Target, a phycobilisome protein from Bacillaceae (possibly one domain of it): MIDIGKKYEEVISRSVKEIFVKYPELDEKFGERGRQKCYEDNVYHFQYLETSAGLGSAKVFTDYALWLNSVLVSRGMSTDHLIDNFRSIITALEAHPEVENGDKFTDHLHQAIYALEESDGTEEVDRPSL

Starting antibody Fv: VH: QVQLQQSGPELVRPGASVKISCKASGYTKTYYGANWVKQRPGQGLEWIGWIILPSGDTKYNEKFKGKATLTVDKSSSTAFMQLSSLTSEDSAVYFCATRGDRLDEYWGQGTTVTVSS VL: DIVMTQAAFSNPVTLGTSASISCRSSKSVLHADGVNKLYWYLQRPGQSPQLLIYRASNRASGVPDRFSGSGSGTDFALRISRVEAEDVGVYYCGQRYKHPRTFGTGTKLELK

In silico complex, binder last:
């Protein structure tokens, strides 16, 4: 079993930093606990990206994204927050060309962003198995 | 810079099928999705459904289930819509549309289908 | 299905004056995420539809600032300040709140 948080630590840390630069009010409101939860969420994103890349299909990741969005929206968060998180990962992957499967991850992230933007957000989607 | 080119007009008989294509160009990536929209003369717009590349995941307006079938060809960045069991009610202009990385939209030029006995 | 209602015609307008086009939905299109899933399109004669406004009030890329959208929930308006000849066509509102996506029947903007 791979420690995903350690394997992608630099990309995840860069993505989390970018999120809080774009949304500084999150740092003011939630502090270090908020940063830790954002980091943990990005670890989950990479778990699903690895599974999706290993299967050669974006479906696992796009289903995960739709499921996660339904959860986040039910808690009063914006779909745009999730989309911007995925965009920050893409930017971070561009800065880290040494990451294995980075091109596949970027492709699957783009497909998830497209699905989120086309979704009405009312469709219930089951959490994909890893 | 994204452009959608649709296949040309179709004149078909009732009961036949037709397959309309929508080819994307100007993308820097290998993905896109397509929405399909019907417009009858002098009438508004009806959403038919949606498909994304390369997963092939679809959503249909229930009105068009059994009438329209959406597919993609990954290698050519082309979306397709097949209309089956054609009637005069299917005579319309059919559009494909897609979104880029921002919330902009790009529409194809439309494909006129005429069902004539 | 959510019904989108528009008048078939706007009052004819003089070039350089303002126009307003209304759209009403049969159910609220204000999503739980705080976003109105309401979109405005222009279809010029012989052309495909063009997105003008997304999420009720945001201009699409390349759309002049004389176009503005307003409203929330069930009642929306598109305002065109300083109408130009190129603004002639049919304006549609559409909702993406719930499948199936639906459009209004269109409002034709005419010049005097």
């Amino acid at each position: 079993m791979i420690d995903i948080g350690k394997k992608y630590e630099e990309v995840i840390s860069r993505s989390v930093k970018e999120i809080f630069v774009k949304y500084p009010e999150l740092d003011e409101k939630f502090g270090e606990r908020g940063r830790q939860k954002c980091y943990e969420d990005n670890v989950y994103h990479f778990q699903y990206l690895e599974t999706s890349a290993g299967l050669g299909s974006a479906k696992v990741f796009t289903d995960y994204a739709l499921w996660l969005n339904s959860v986040l929206v039910s808690r009063g968060m914006s779909t745009d927050h999730l989309i911007d998180n995925f965009r920050s990962i893409i930017t971070a992957l561009e800065a880290h060309p040494e990451v294995e499967n980075g091109d596949k991850f970027t492709d699957h992230l783009h497909q998830a962003i497209y699905a989120l933007e086309e979704s009405d957000g009312t469709e219930e989607v089951d959490r994909p198995s890893l | 810079q994204v452009q959608l080119q649709q296949s040309g007009p179709e004149l078909v008989r009732p009961g036949a099928s037709v397959k309309i294509s929508c080819k994307a160009s100007g993308y820097t990536k290998t993905y896109y999705g397509a929405n399909w929209v019907k417009q009858r003369p002098g009438q508004g717009l009806e959403w038919i459904g949606w498909i994304i590349l390369p997963s092939g995941d679809t959503k249909y307006n229930e009105k068009f289930k059994g009438k329209a079938t959406l597919t993609v060809d990954k290698s050519s960045s082309t979306a397709f819509m097949q209309l089956s069991s054609l009637t005069s009610e299917d005579s319309a202009v059919y559009f494909c549309a897609t979104r880029g990385d921002r919330l902009d939209e790009y529409w194809g030029q439309g494909t006129t289908v005429t069902v004539s006995s | 299905d959510i019904v989108m209602t528009q008048a078939a015609f706007s009052n004819p307008v003089t070039l350089g004056t303002s126009a307003s086009i209304s759209c009403r939905s049969s159910k609220s299109v204000l999503h739980a995420d705080g976003v109105n899933k309401l979109y405005w399109y222009l279809q010029r004669p012989g052309q495909s539809p063009q997105l003008l406004i997304y999420r009720a009030s945001n201009r699409a890329s390349g759309v002049p600032d004389r176009f503005s959208g307003s409203g929330s929930g069930t009642d929306f308006a598109l305002r065109i300040s300083r109408v130009e000849a190129e603004d002639v066509g049919v304006y549609y509102c559409g909702q993406r709140y719930k499948h199936p996506r639906t459009f209004g029947t269109g409002t034709k903007l005419e010049l005097k």

The site combined a helical face, running from target Asp107 to Glu118, with the acidic loop after it and a patch around Val73, Thr79 and Asp80. HC and LC mark the binder's heavy and light chains, each numbered sequentially; residues without either tag belong to the target. All structures and outcomes here were computed, and none was confirmed by experiment.

The binder with LC p.Arg101Trp, in CDR-L3, was expected to bind far less avidly than the starting design. The arginine had formed a salt bridge with Glu118 and hydrogen-bonded to its backbone. The mutant could not be placed reliably, probably because a bulky, neutral indole cannot replace that charge pairing.

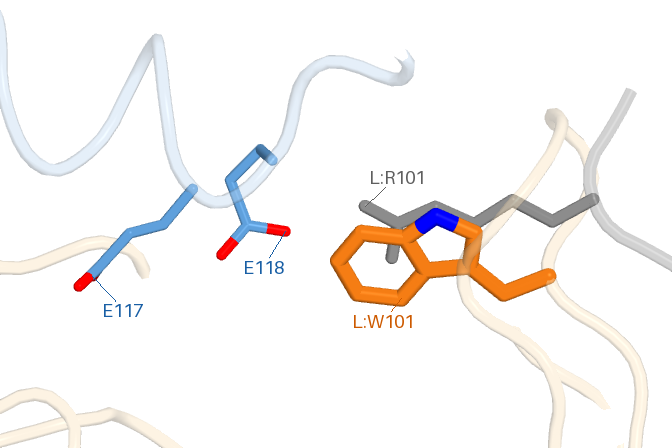
LC p.Arg101Trp near Glu117 and Glu118, with the old side chain gray, the new one orange and target residues blue. Dashes in these pictures mark polar contacts in a single prediction; the text follows the consensus of the predictions, so the two can differ.

The HC p.Tyr31His mutant, set against the current lead, was a weaker predicted binder. This CDR-H1 tyrosine had rested against His110 and hydrogen-bonded to it. No dependable pose emerged with histidine, whose shorter reach may have cost both interactions.

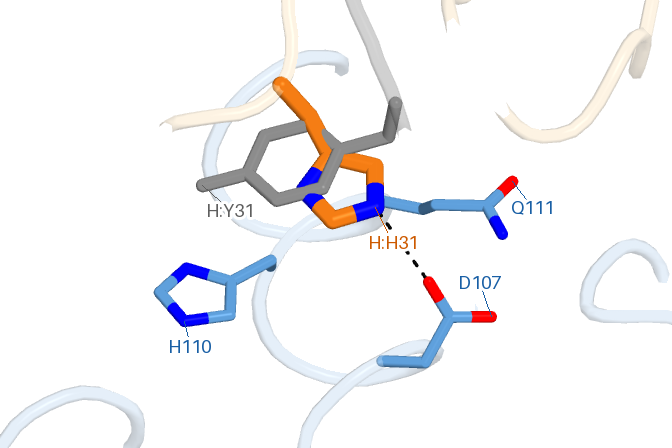
HC p.Tyr31His beside Asp107, His110 and Gln111.

Following LC p.Lys98Leu, modelled binding was essentially unaltered. The CDR-L3 lysine had only grazed Asp120, whereas leucine settled against Thr122, and LC Tyr97 gained a main-chain hydrogen bond with Gly121. The extra contacts brought no clear benefit, so lysine stayed.

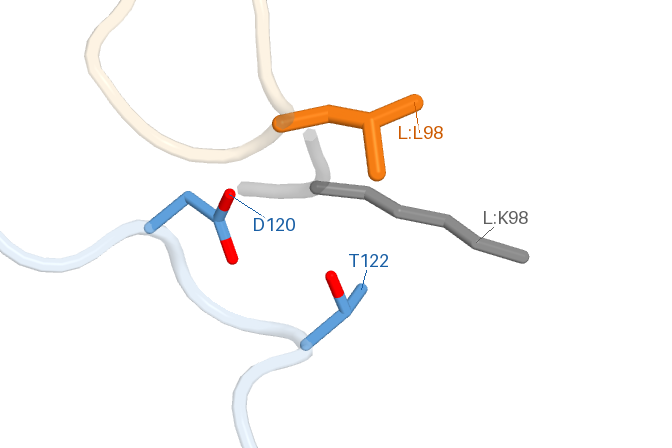
LC p.Lys98Leu with Asp120 and Thr122.

In CDR-L2, LC p.Arg55Glu lowered predicted binding sharply. The arginine had been salt-bridged to Asp80, and the mutant had no trustworthy pose. Reversing the charge presumably replaced attraction with repulsion.

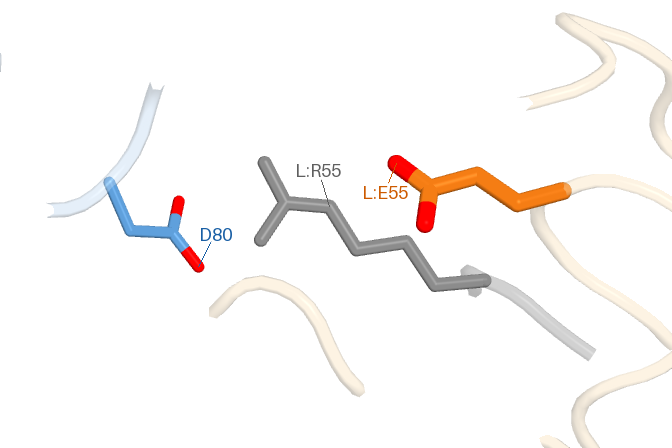
LC p.Arg55Glu and Asp80.

With HC p.Tyr32Lys, the binder was expected to hold the target less avidly than the current lead. The CDR-H1 tyrosine had merely brushed Tyr114, and the lysine mutant's placement was uncertain. So faint a contact explains little, though the ring may have supported the loop's shape.

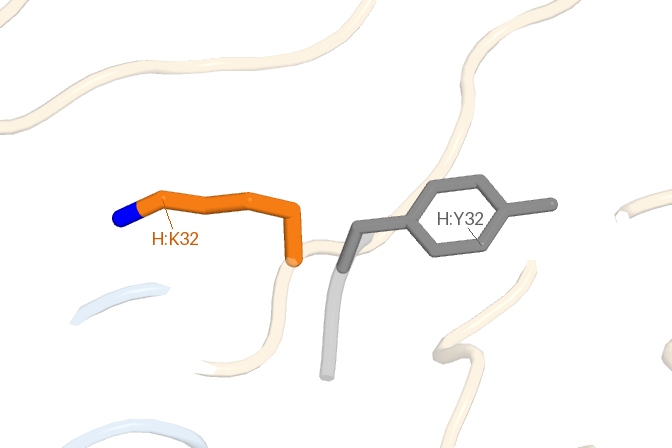
HC p.Tyr32Lys, with no target residue near enough to draw.

Compared with the current lead, LC p.His31Arg gave a roughly equivalent binder in the model. The CDR-L1 histidine had lightly touched Val73, Asp120 and Gly121. Arginine packed against Val73 and hydrogen-bonded to Thr79, while HC Tyr31 picked up Asp107. It seemed an adequate replacement, but was not kept.

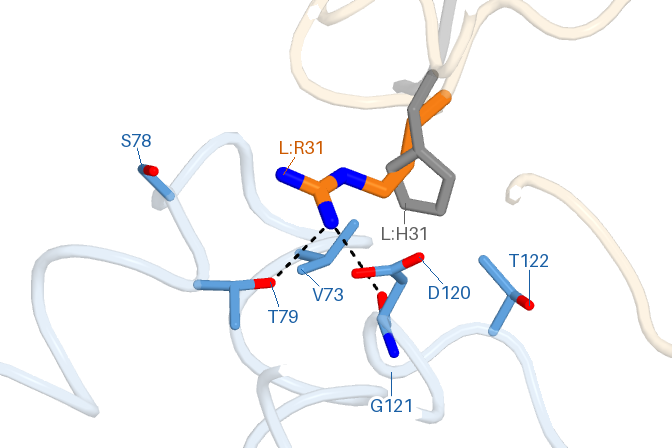
LC p.His31Arg among Val73, Ser78, Thr79, Asp120, Gly121 and Thr122.

After LC p.Ala32Lys, also in CDR-L1, predicted binding was enhanced. Alanine had scarcely reached Val73, whereas lysine packed against it, and HC Tyr32 gained contact with Asp107. Lysine's long hydrocarbon stem plausibly suited the valine, and its charge may have suited the acidic surroundings, although no salt bridge appeared. This mutant became the current lead.

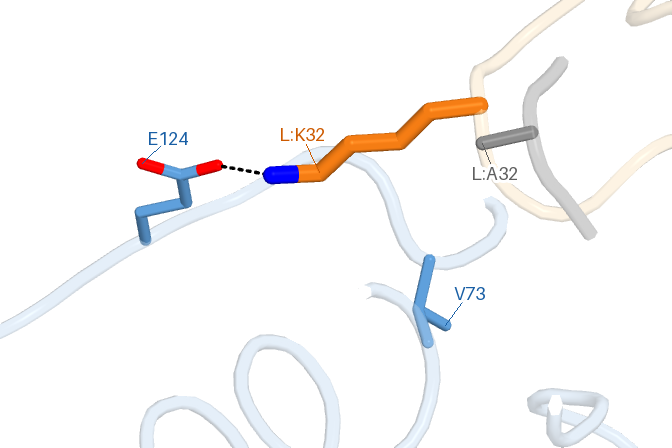
LC p.Ala32Lys near Val73 and Glu124.

In CDR-L3, LC p.His99Phe cut computed binding steeply. The histidine had contacted Asp120 in the starting design but had no persistent partner in the current lead, and the mutant gave no reliable pose. The contacts therefore left the drop unexplained.

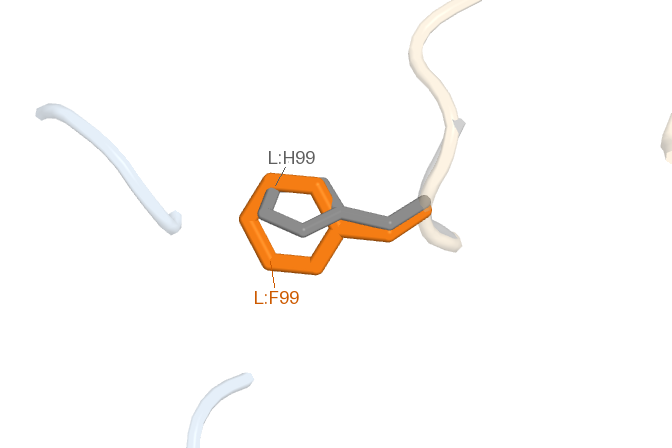
LC p.His99Phe laid onto the earlier design's pose, with no target residue in drawing range.

The binder carrying HC p.Pro54Thr, in CDR-H2, was predicted to bind less avidly than the current lead. Proline had packed against Gln111; threonine hydrogen-bonded to Gln111 and Asp107 and leaned on the latter. HC Trp50, HC Ile52 and LC His99 also gained contacts, but HC Tyr32 lost its hydrogen bond to Asp107 and its packing on Gln111, and HC Asn35 let go of Glu118. The new bonds apparently did not repay those losses, or perhaps the loss of proline's rigidity.

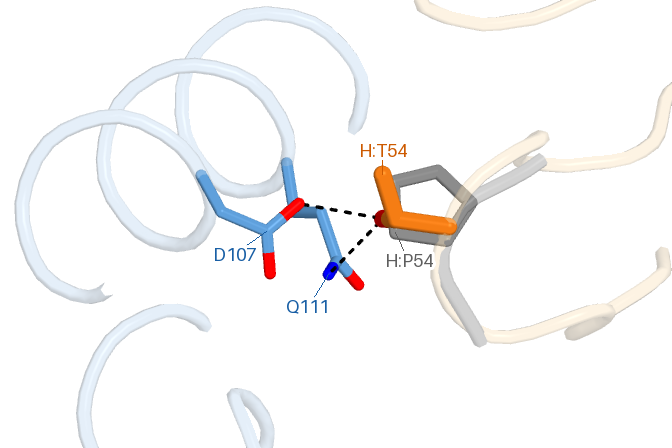
HC p.Pro54Thr with Asp107 and Gln111, the old binder laid onto the new pose.

The HC p.Arg102Leu mutant was a far weaker predicted binder than the current lead. This CDR-H3 arginine had made only glancing contact with Arg87, and the mutant could not be positioned with confidence. That contact does not account for the effect, though the charge may have helped near Glu117.

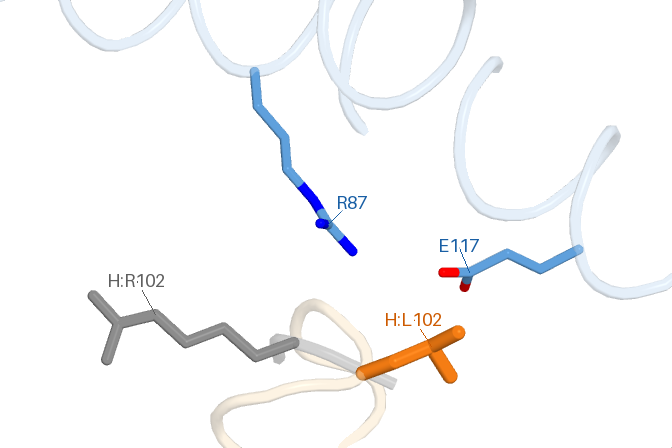
HC p.Arg102Leu near Arg87 and Glu117.

Following LC p.Leu30Val, modelled binding improved. Neither side chain made lasting contact with the target, so the effect was probably indirect, through the shape of CDR-L1. LC His31 gained packing on Gly121, LC Asp33 a hydrogen bond to the Thr79 backbone and HC Ile52 packing on Gln111, while HC Gly33 lost its backbone hydrogen bond to Tyr114. The substitution joined LC p.Ala32Lys in the current lead.

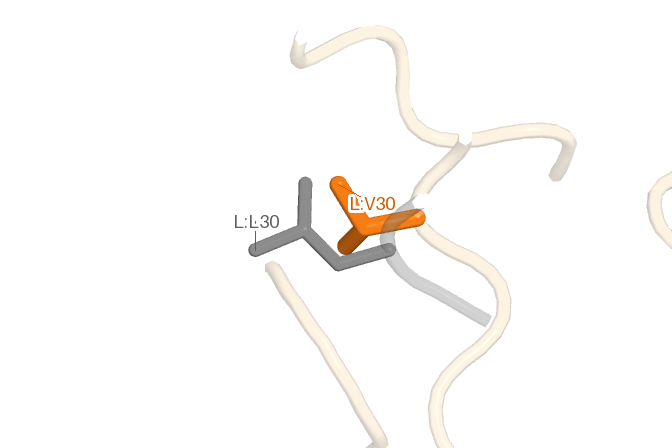
LC p.Leu30Val, with no target residue close enough to show.

At the base of CDR-H3, HC p.Thr98Pro greatly lowered predicted binding. Threonine had only skimmed Tyr114, and no credible pose was found for the mutant. Proline removes a backbone NH and restricts the chain, so it may have distorted the loop carrying HC Arg99.

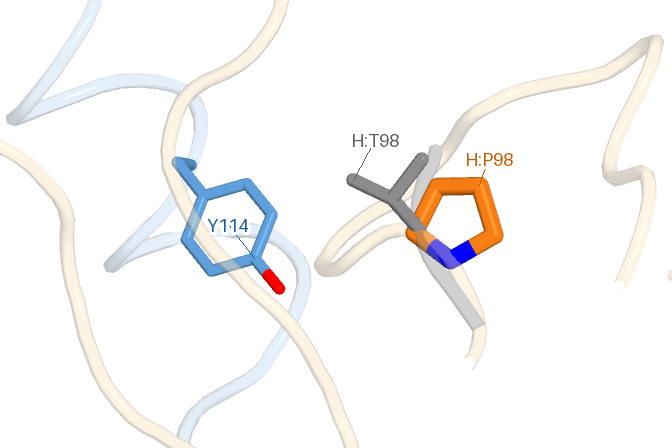
HC p.Thr98Pro laid onto the earlier design's pose, beside Tyr114.

Tried on this newer background, LC p.His99Phe was expected to bind far less avidly than the current lead. The histidine now hydrogen-bonded to the backbones of Glu118 and Asp120, packed against Ser119 and Asp120, and bonded to Asp120 through its own main chain. Phenylalanine just grazed Glu118. LC Arg101 gained a bond to the Glu118 backbone, but HC Ala34, HC Ile52 and LC Tyr97 lost their holds on Tyr114, Gln111 and Gly121, respectively. Both attempts suggested that this position needed a compact ring able to hydrogen-bond.

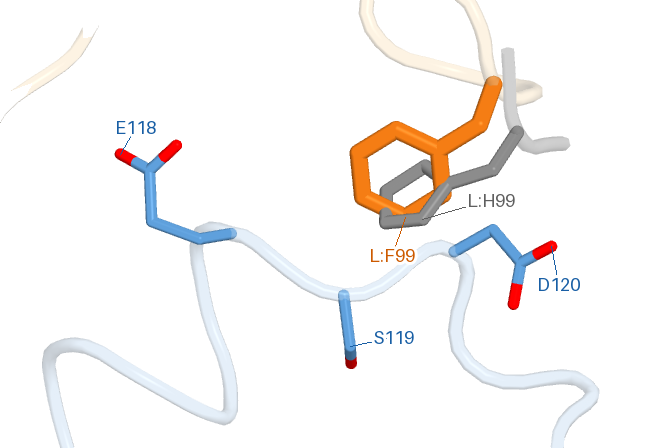
LC p.His99Phe against Glu118, Ser119 and Asp120.

Relative to the current lead, LC p.His31Ala made a weaker binder in the model. Histidine had by now packed against both Val73 and Gly121, and alanine kept neither contact. Since arginine had been tolerated earlier, reach may have mattered more than the ring itself.

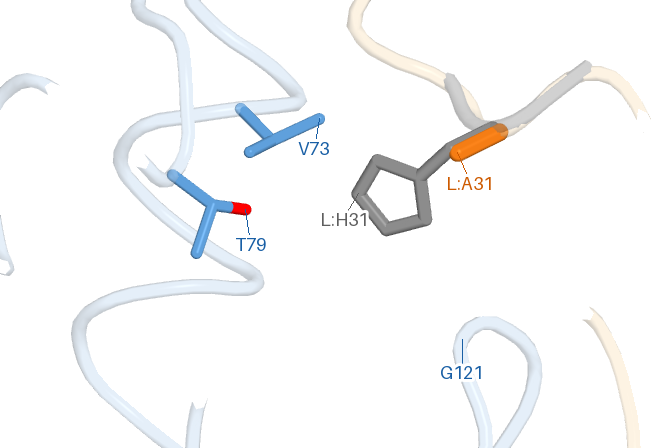
LC p.His31Ala with Val73, Thr79 and Gly121.

After LC p.Arg55Tyr, computed binding was greatly reduced. The Asp80 salt bridge vanished, tyrosine found no stable partner, and LC Lys98 came off Thr122. Regained hydrogen bonds from HC Gly33 to Tyr114 and from LC Arg101 to the Glu118 backbone did not compensate. With both acidic and neutral replacements faring badly, the positive charge was probably what counted.

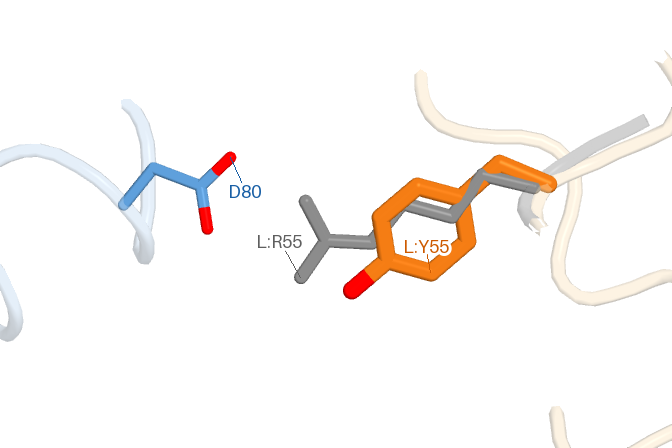
LC p.Arg55Tyr and Asp80.

In CDR-L3, LC p.Arg96Gly raised predicted binding. Arginine had made only marginal contact with Glu118 and Ser119, and glycine still grazed Ser119. LC Tyr97 gained packing on Gly121 and HC Leu103 on Glu117, although HC Tyr32 and HC Ile52 left Tyr114 and HC Arg99 lost its salt bridge with Glu117. Removing a bulky, underused side chain may have let the loops settle better. This mutant became the current lead.

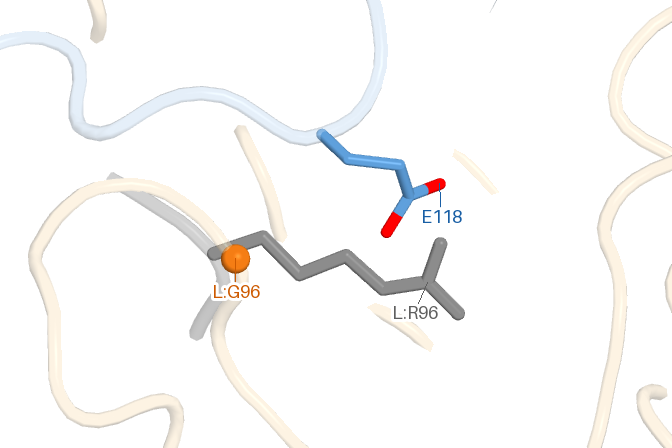
LC p.Arg96Gly near Glu118.

The binder with LC p.His31Asn was expected to bind far less avidly than the current lead. Histidine had still spanned Val73 and Gly121, and the mutant yielded no dependable pose. Asparagine, like alanine, may have been too short, although length alone would not explain its steeper drop, and the backgrounds differed.

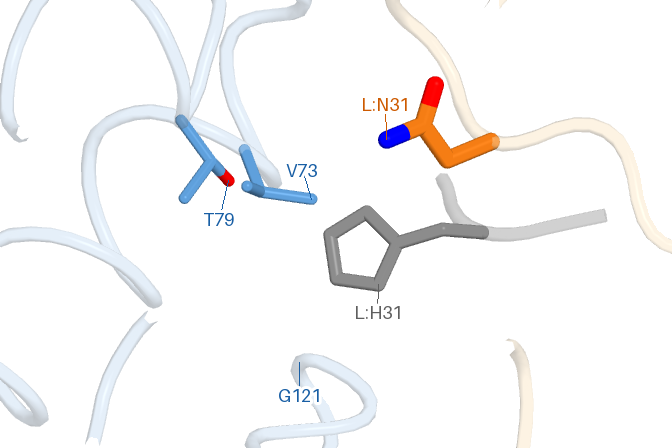
LC p.His31Asn among Val73, Thr79 and Gly121.

The best design overall was LC p.Leu30Val+p.Ala32Lys+p.Arg96Gly, with a confidently modelled interface and far stronger predicted binding than the starting Fv.

Its sequence: VH: QVQLQQSGPELVRPGASVKISCKASGYTKTYYGANWVKQRPGQGLEWIGWIILPSGDTKYNEKFKGKATLTVDKSSSTAFMQLSSLTSEDSAVYFCATRGDRLDEYWGQGTTVTVSS VL: DIVMTQAAFSNPVTLGTSASISCRSSKSVVHKDGVNKLYWYLQRPGQSPQLLIYRASNRASGVPDRFSGSGSGTDFALRISRVEAEDVGVYYCGQGYKHPRTFGTGTKLELK

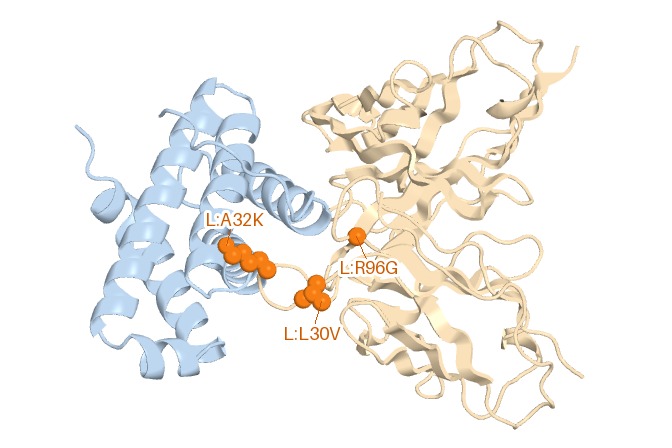
The whole final complex, with the target pale blue, the binder pale orange and side chains that differ from the start as orange spheres.

For this target, the predictions favored positive charges paired with specific acids, above all LC Arg55 with Asp80 and LC Arg101 with Glu118. HC Arg99 with Glu118 and HC Lys59 with Glu123 fitted the same pattern, but were never substituted. The loop backbone from Glu118 to Asp120 suited the polar ring of LC His99, and Val73 suited a far-reaching side chain at LC 31, either histidine or arginine.

On the helical face, the models preferred tyrosines at HC 31 and 32 and proline at HC 54. In the final complex, HC Tyr32 covered Asp107, His110 and Gln111, while HC Ala34, HC Asn35 and HC Trp50 held Tyr114. HC Arg102 was also preferred to leucine, despite ending up near the like-charged Lys22.

The predicted gains came from residues beside the main contacts: valine at LC 30, lysine at LC 32 and glycine at LC 96. The models argued against neutralizing or reversing the salt-bridging arginines, putting phenylalanine at LC 99, shortening LC 31, or introducing proline at the base of CDR-H3.